# Swaps in a minibinder against a nucleoside diphosphate kinase regulator

The target was the nucleoside diphosphate kinase regulator from Burkholderiaceae.

Target sequence: MTATKTNTATLYLTELDVTRLERIASRADSAQLEDMLDSLLARATIVAPEEIPTDVVTMNTRLVCNLPGEQAPRNWTLVYPDAADFDAGRLSVLSPVGQALLGARAGQTVSYRLPDGREQQVSVAGIAFQPEASGQYTL

Starting minibinder: SNELLKLALAPPKGKLAIEYFELMFDVQEIFSKYPNEEYIKELIEILKEIKEKKTEAAVKKFKKFVEKLKKKVNQ

Modelled complex:
Amino acid sequence: MTATKTNTATLYLTELDVTRLERIASRADSAQLEDMLDSLLARATIVAPEEIPTDVVTMNTRLVCNLPGEQAPRNWTLVYPDAADFDAGRLSVLSPVGQALLGARAGQTVSYRLPDGREQQVSVAGIAFQPEASGQYTL
Amino acid sequence: SNELLKLALAPPKGKLAIEYFELMFDVQEIFSKYPNEEYIKELIEILKEIKEKKTEAAVKKFKKFVEKLKKKVNQ
Repeated sequence: MTATKTNTATLYLTELDVTRLERIASRADSAQLEDMLDSLLARATIVAPEEIPTDVVTMNTRLVCNLPGEQAPRNWTLVYPDAADFDAGRLSVLSPVGQALLGARAGQTVSYRLPDGREQQVSVAGIAFQPEASGQYTL
Repeated sequence: SNELLKLALAPPKGKLAIEYFELMFDVQEIFSKYPNEEYIKELIEILKEIKEKKTEAAVKKFKKFVEKLKKKVNQ
């Protein structure tokens, strides 16, 4: 329970992304991560990668985000922890923002918490690259 | 505002990243219920050190800080 989405649209996840997230949670020996994943899966409709809507933020999706108070949008790629590099725009799915973005749809605004406990919003202005939309079902 | 987000999103590498985000979620929850400006300033300095040094020792300071906060709110 780390992020709040402000839209009632269906939350889609791919089977592969779920499998990989489950593996990470199992290896981490982290009750907190297990609880996060359980909460996510309770809300999700899980589909084959070939069936995911093209406007869904999946793992390895590059998206364009708008943040409050910033005039220029940010380009982020949502990645697994081992590939994370904030300066390169690769945002870990385990981060508060990353967890809020997984499964979000283009046009949605999602909420996350800052370290000081305040809620903040990020808008998904668009998807620049979704692996599944490009036929890359196992990226 | 944006500085705080940048600090939160620049974890150390490897297995320290998982612990870092676990601590981050703990402190976010604590301060959402029990905001405290003095402790938040202390957190910011800890996060700056982690961003600059990215060491296990810096993350350990974060862990001890969160443990201190948990004890205070459980009193």

Every structure and effect described here was computed by a prediction model rather than measured.

## Mutant 1: p.Ala10Val

The binder loop swap p.Ala10Val was predicted to be tolerated, and the starting design stayed as the baseline. Ala10 had no consistent partner, whereas the larger valine reached target Phe86. An aliphatic side chain suits an aromatic face, but this added contact brought no clear benefit.

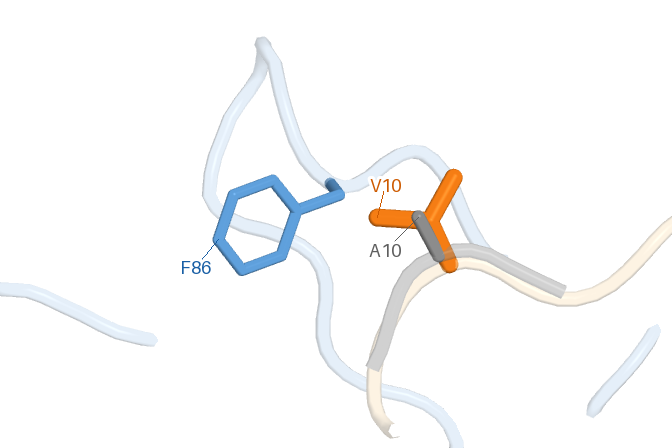
The p.Ala10Val swap, with the old side chain in gray, the new one in orange and target Phe86 in blue. Throughout, dashed lines are the polar contacts of just the one model drawn; the text follows the consensus of the predictions, so the two can differ.

## Mutant 2: p.Pro11Val

With p.Pro11Val, the design was predicted to bind better and became the baseline. Neither residue at this loop position held a lasting target contact. Elsewhere, binder Asn2 gained packing against target Leu67 and a hydrogen bond to the Pro68 backbone, and binder Leu5 reached target Val97. Binder Gln28 lost its hydrogen bond to the backbone of target Arg113 and its packing on Leu114. Removing proline's backbone restraint may have let helix 1 settle differently.

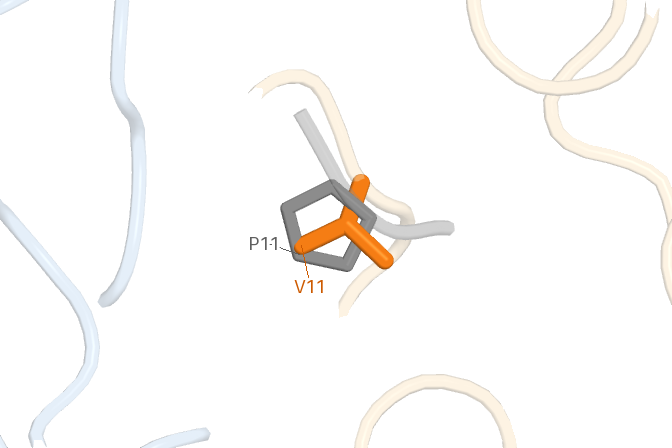
The p.Pro11Val swap, with no target residue near enough to draw.

## Mutant 3: p.Leu4Met + p.Asp26Arg + p.Leu43Ile

Combining p.Leu4Met + p.Asp26Arg + p.Leu43Ile gave a poorer predicted binder than the Val11 baseline. In helix 1, Met4 kept leucine's contacts with target Pro115 and Asp116 and added Leu114. In helix 2, Arg26 lost the hydrogen bond that aspartate had made to target Gln32, and in helix 3, Ile43 fell away from target Pro115. Either loss could have mattered, but this mutant could not separate them.

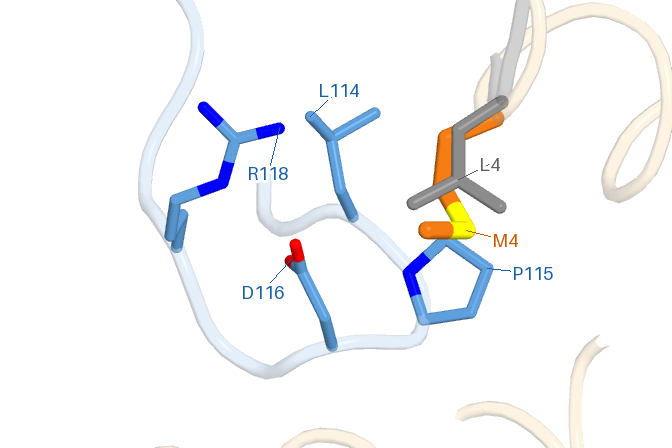
The p.Leu4Met swap beside target Leu114, Pro115, Asp116 and Arg118.

## Mutant 4: p.Leu4Lys + p.Phe31Tyr + p.Ser32Thr

The set p.Leu4Lys + p.Phe31Tyr + p.Ser32Thr was predicted to be damaging and was dropped. Lys4 gave up leucine's packing against target Pro115 and Asp116, perhaps because a charged, flexible chain prefers solvent. In helix 2, Tyr31 still met target Asp116, while Thr32 lost target Arg113 and only grazed Gly117. Binder Asn2 also lost its hydrogen bonds to target Pro68 and Glu70.

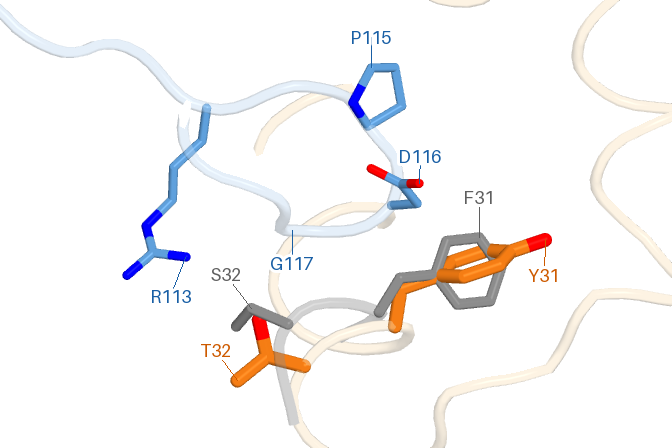
The p.Phe31Tyr + p.Ser32Thr swaps near target Arg113, Pro115, Asp116 and Gly117.

## Mutant 5: p.Leu4Tyr

On its own, p.Leu4Tyr made a far poorer predicted binder, leaving the baseline unchanged. Tyrosine lay against target Pro115 and Asp116 as leucine had, but its neighbors shifted. Binder Leu5 traded target Leu114 for Trp76, and binder Asn2 lost its hydrogen bond to target Pro68. The bulky ring may have nudged helix 1 out of position.

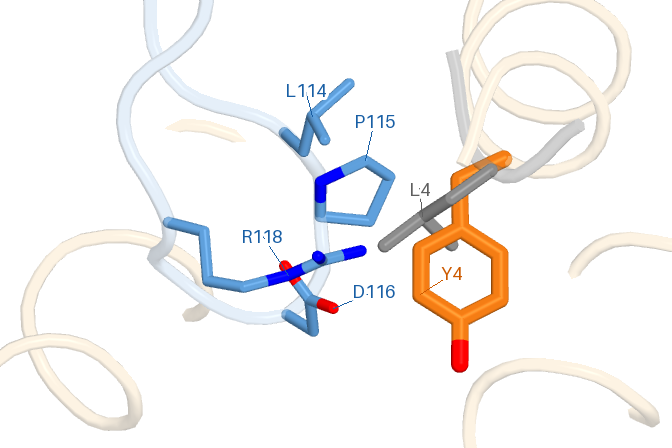
The p.Leu4Tyr swap against target Leu114, Pro115, Asp116 and Arg118.

## Mutant 6: p.Leu4Val + p.Glu29Leu + p.Phe31Trp

The mutant carrying p.Leu4Val + p.Glu29Leu + p.Phe31Trp was predicted to bind much worse and was discarded. Val4 retained target Pro115 and Asp116 and added Leu114. Leu29 removed an acid that had brushed target Arg113, and Trp31 rested on target Gly117 instead of Asp116. Binder Asn2 again lost its hydrogen bonds to target Pro68 and Glu70. With two helices altered, no single swap could be blamed.

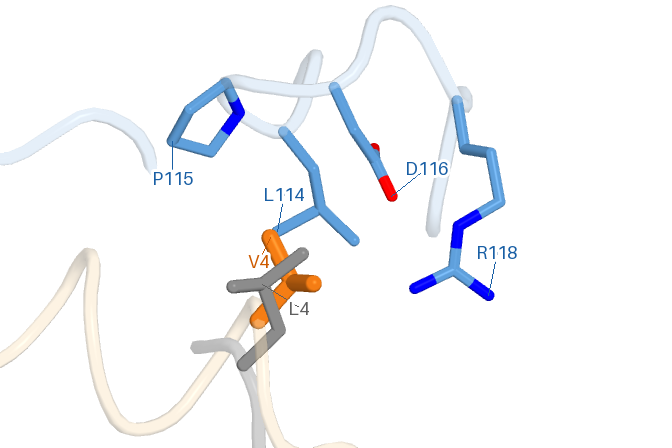
The p.Leu4Val swap with target Leu114, Pro115, Asp116 and Arg118.

## Mutant 7: p.Lys64Glu

Predicted binding was about the same after p.Lys64Glu, which was not carried forward. Neither lysine nor glutamate at this helix 4 position engaged the target, which probably explains why reversing the charge mattered so little.

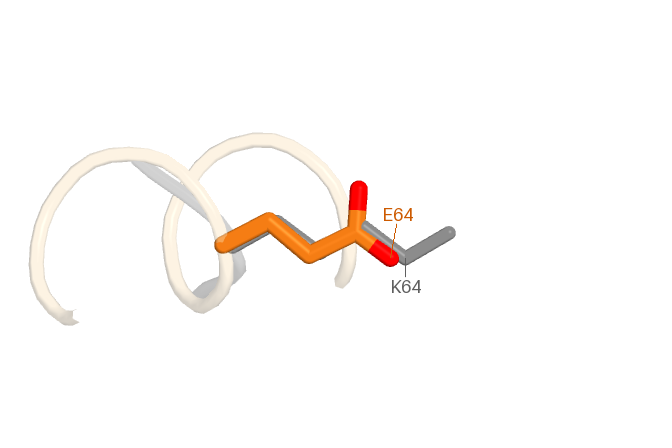
The p.Lys64Glu swap, with no target residue within drawing distance.

## Mutant 8: p.Leu43Ile

Tried alone, p.Leu43Ile was predicted to be damaging, so leucine stayed. Leu43 had reached from helix 3 to target Pro115, and isoleucine did not maintain that contact. The two are equally sized, but isoleucine branches closer to the backbone, so shape seemed to matter here. This swap could have accounted for the decline in mutant 3.

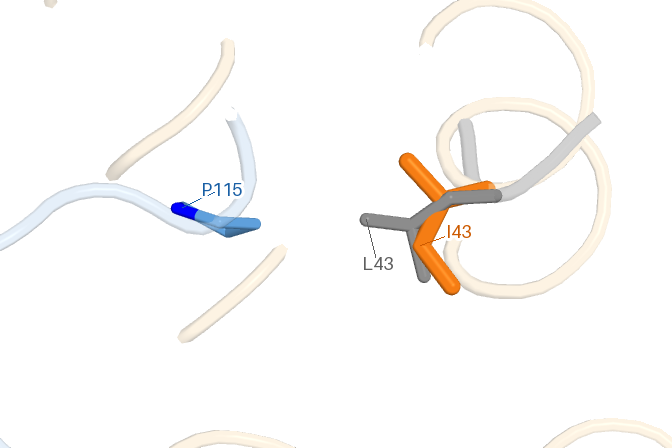
The p.Leu43Ile swap next to target Pro115.

## Mutant 9: p.Leu9Phe

A much poorer predicted binder came from p.Leu9Phe, and the baseline held. Leu9, in helix 1, had nestled among target Phe86, Leu91 and Val97. Phenylalanine kept these and added target Leu67 and Trp76, but binder Asn2 came away from target Leu67, Pro68 and Glu70. This hydrophobic patch may have accepted the ring only by displacing the start of the helix.

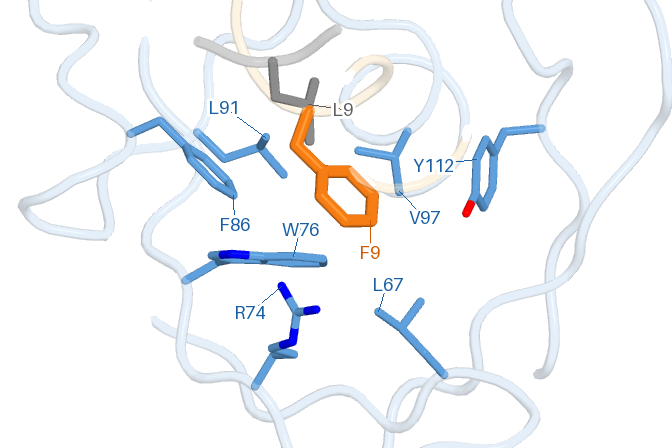
The p.Leu9Phe swap among target Leu67, Trp76, Phe86, Leu91 and Val97.

## Mutant 10: p.Ile18Val

The helix 2 swap p.Ile18Val was predicted to be tolerated but was not kept. Valine touched target Ala28 and Leu94 just as isoleucine had, suggesting that the smaller branched side chain was enough to cover this nonpolar spot.

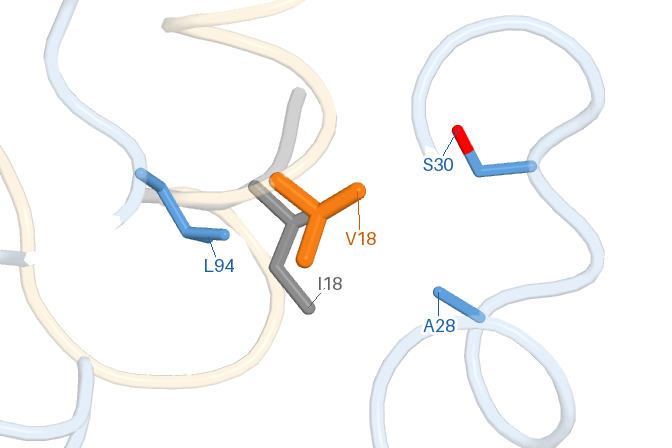
The p.Ile18Val swap near target Ala28, Ser30 and Leu94.

## Mutant 11: p.Ser1Gln + p.Glu22Tyr + p.Val27Asp

Together, p.Ser1Gln + p.Glu22Tyr + p.Val27Asp were predicted to be severely damaging and were rejected. The binder could not be placed reliably, so its new contacts were unknown. In the baseline, terminal Ser1 had skimmed target Leu114, Arg118 and Gln120. In helix 2, Glu22 had hydrogen-bonded to target Ser30 and Gln32, and Val27 had grazed target Pro115. Disrupting those bonds or putting a charge beside the proline were both plausible causes.

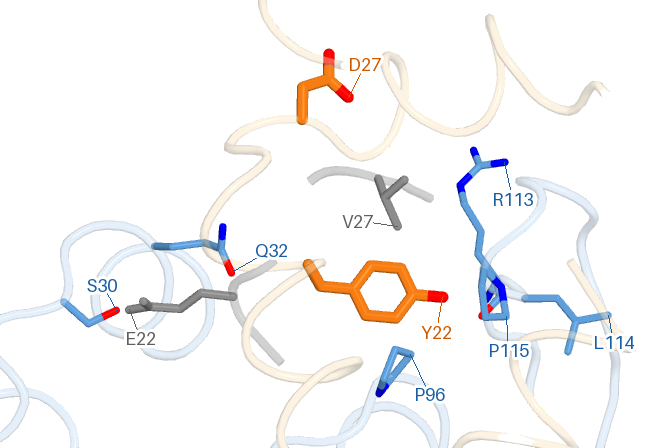
The p.Glu22Tyr + p.Val27Asp swaps laid onto the baseline pose, with target Ser30, Gln32, Pro96 and Pro115.

## Mutant 12: p.Phe25Thr

The p.Phe25Thr mutant was predicted to bind about as well as the baseline and did not replace it. Phe25, in helix 2, had covered target Ser95, Pro96 and Gln99, whereas threonine only brushed target Gln32. Meanwhile, binder Ala8, Leu9 and Val11 picked up target Pro96, Trp76 and Ser92, respectively, which may have offset the loss of the ring.

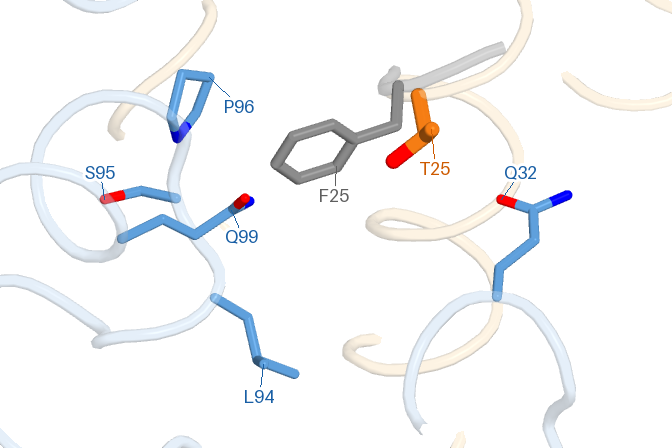
The p.Phe25Thr swap with target Gln32, Leu94, Ser95, Pro96 and Gln99.

## Mutant 13: p.Thr55Ser

The loop swap p.Thr55Ser was predicted to be neutral, and the baseline stood. Neither small hydroxyl side chain had a regular partner on the target. Binder Lys13 gained a hydrogen bond to the backbone of target Ala84 and binder Leu5 lost target Val97, with no evident net effect.

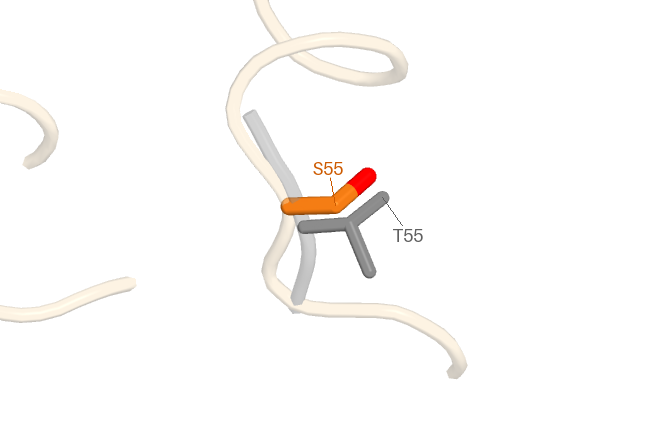
The p.Thr55Ser swap, with no target residue close enough to show.

## Mutant 14: p.Ala10His + p.Ala17Gly + p.Val27Thr

The combination p.Ala10His + p.Ala17Gly + p.Val27Thr was predicted to be advantageous and joined Val11 in the new baseline. Unlike alanine, His10 reached from the loop to target Phe86, a suitable partner for its flat ring. In helix 2, Gly17 came into faint contact with target Leu94, and Thr27 grazed target Pro115 as valine had.

Binder Ala8, Leu9 and Val11 gained target Pro96, Trp76 and Ser92, while binder Asn2 let go of target Leu67 and Glu70. The same gains had appeared without benefit in mutant 12, as had a Phe86 contact in mutant 1. The contacts therefore did not fully explain the result, and no swap could be credited alone.

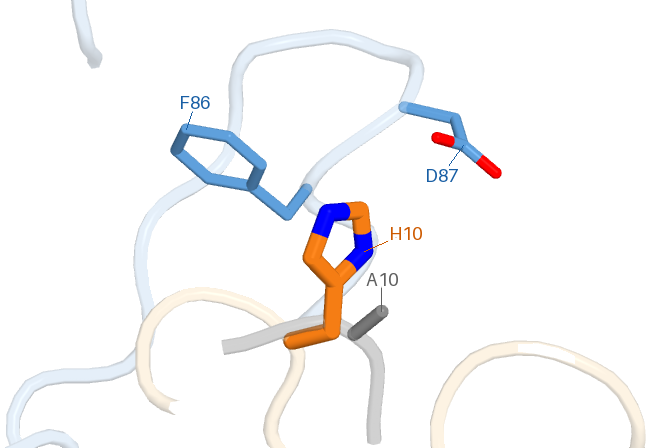
The p.Ala10His swap beside target Phe86 and Asp87.

## Mutant 15: p.Leu5Trp + p.Ile18Tyr + p.Phe31Tyr

Against the updated baseline, p.Leu5Trp + p.Ile18Tyr + p.Phe31Tyr was predicted to bind worse and was set aside. In helix 1, Trp5 kept target Leu67 and Leu114 but exchanged Tyr112 for Gln120. Tyr18 left target Ala28, kept Leu94 and added Ile24, Leu33 and Pro81. Tyr31 hydrogen-bonded to the backbone of target Asp116. However, binder Ala8 lost target Pro115 and binder Leu9 lost target Leu91, so the larger side chains may have loosened existing packing.

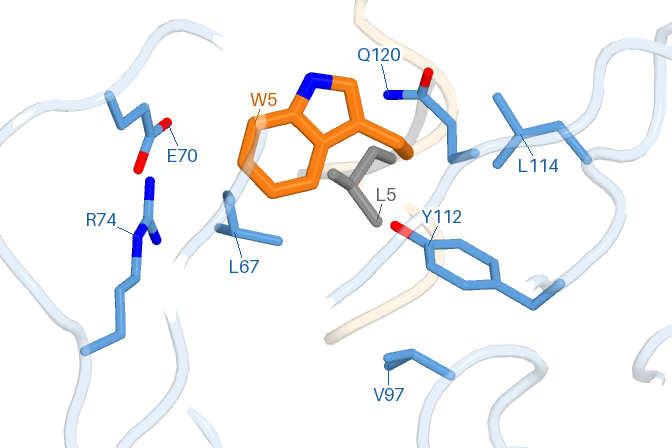
The p.Leu5Trp swap among target Leu67, Val97, Tyr112, Leu114 and Gln120.

## Mutant 16: p.Phe25Asn + p.Ser32Ala + p.Asn74Ser

The swaps p.Phe25Asn + p.Ser32Ala + p.Asn74Ser were predicted to be tolerated, and none was retained. Binder Phe25 by now lay against target Gln32 and Asp35, and asparagine replaced that packing with a hydrogen bond to Gln32, a reasonable exchange on a polar surface. Binder Ala32 remained marginal near target Gly117, and position 74 in helix 4 stayed out of contact.

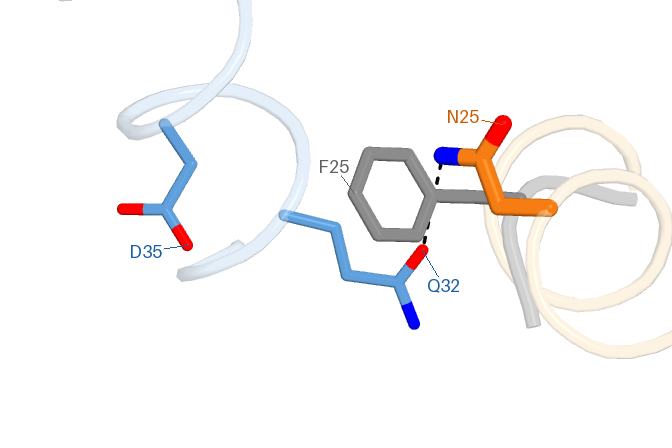
The p.Phe25Asn swap facing target Gln32 and Asp35.

## Mutant 17: p.Leu4Phe + p.Phe21Tyr + p.Lys54Arg

Introducing p.Leu4Phe + p.Phe21Tyr + p.Lys54Arg produced a poorer predicted binder, so the baseline remained. Phe4 kept target Pro115 and Asp116. Phe21, in helix 2, had sat among target Gln32, Leu33, Met36, Leu94 and Gln99, whereas tyrosine lay on Leu94, Ser95 and Pro96, possibly because its hydroxyl fitted the partly nonpolar site poorly. In a binder loop, Arg54 reduced lysine's salt bridge with target Asp87 to a glancing contact. Any of the three could have contributed.

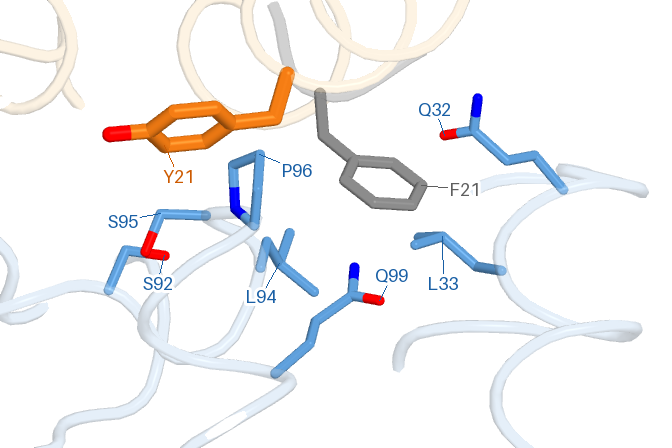
The p.Phe21Tyr swap near target Gln32, Leu33, Leu94, Ser95, Pro96 and Gln99.

## Mutant 18: p.Glu22Tyr + p.Phe31Tyr + p.Leu43Lys

With p.Glu22Tyr + p.Phe31Tyr + p.Leu43Lys, the design was predicted to bind far worse and was not adopted. Tyr22 still touched target Gln32 but lost the hydrogen bond to Ser30, and Tyr31 left target Asp116. Lys43 hydrogen-bonded to the backbone of target Pro115 in place of leucine's packing, and binder Leu4, Ala8 and Met24 all lost that proline too. A charge may have broken up this nonpolar cluster, although its effect was not isolated.

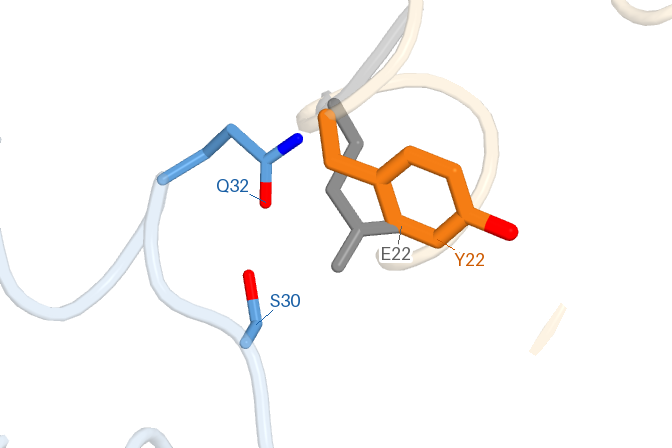
The p.Glu22Tyr swap beside target Ser30 and Gln32.

## The resulting design

The best design was mutant 14, carrying p.Ala10His + p.Pro11Val + p.Ala17Gly + p.Val27Thr. It was predicted to bind far better than the start, with a confidently modelled interface.

Final sequence: SNELLKLALHVPKGKLGIEYFELMFDTQEIFSKYPNEEYIKELIEILKEIKEKKTEAAVKKFKKFVEKLKKKVNQ

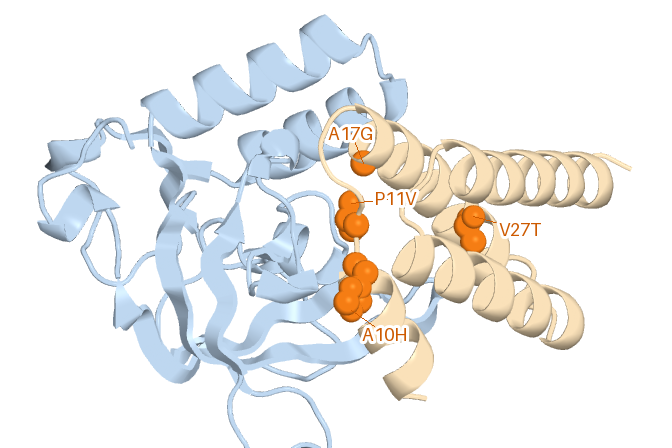
The final complex, with the target in pale blue, the binder in pale orange and the side chains changed from the start as orange spheres.

## What this target wanted from a binder

The predictions favored a close-fitting nonpolar cradle around target Pro115, formed by binder Leu4, Ala8, Met24, Leu43 and Leu47. They also favored leucine at binder position 9, against target Trp76, Phe86, Leu91 and Val97. Binder Leu5 completed the helix 1 face against target Leu67, Tyr112 and Leu114.

On helix 2, the preferred design kept Phe21 against target Leu33, Met36 and Leu94, and Phe31 on target Asp116. Binder Glu22 and Asp26 hydrogen-bonded to target Ser30 and Gln32, while binder Glu29 and Lys54 formed salt bridges with target Arg113 and Asp87. These positions and Leu5 were changed only in combinations, so their individual requirements remained uncertain.

The predicted gains came from valine in place of Pro11 and from His10, Gly17 and Thr27 as a group, all at binder positions that had made little or no contact. Position 18 tolerated valine, and position 25 accepted small polar residues. The predictions argued most directly against tyrosine at 4, phenylalanine at 9 and isoleucine at 43, and more tentatively against new charges near target Pro115 or tyrosine at binder position 22.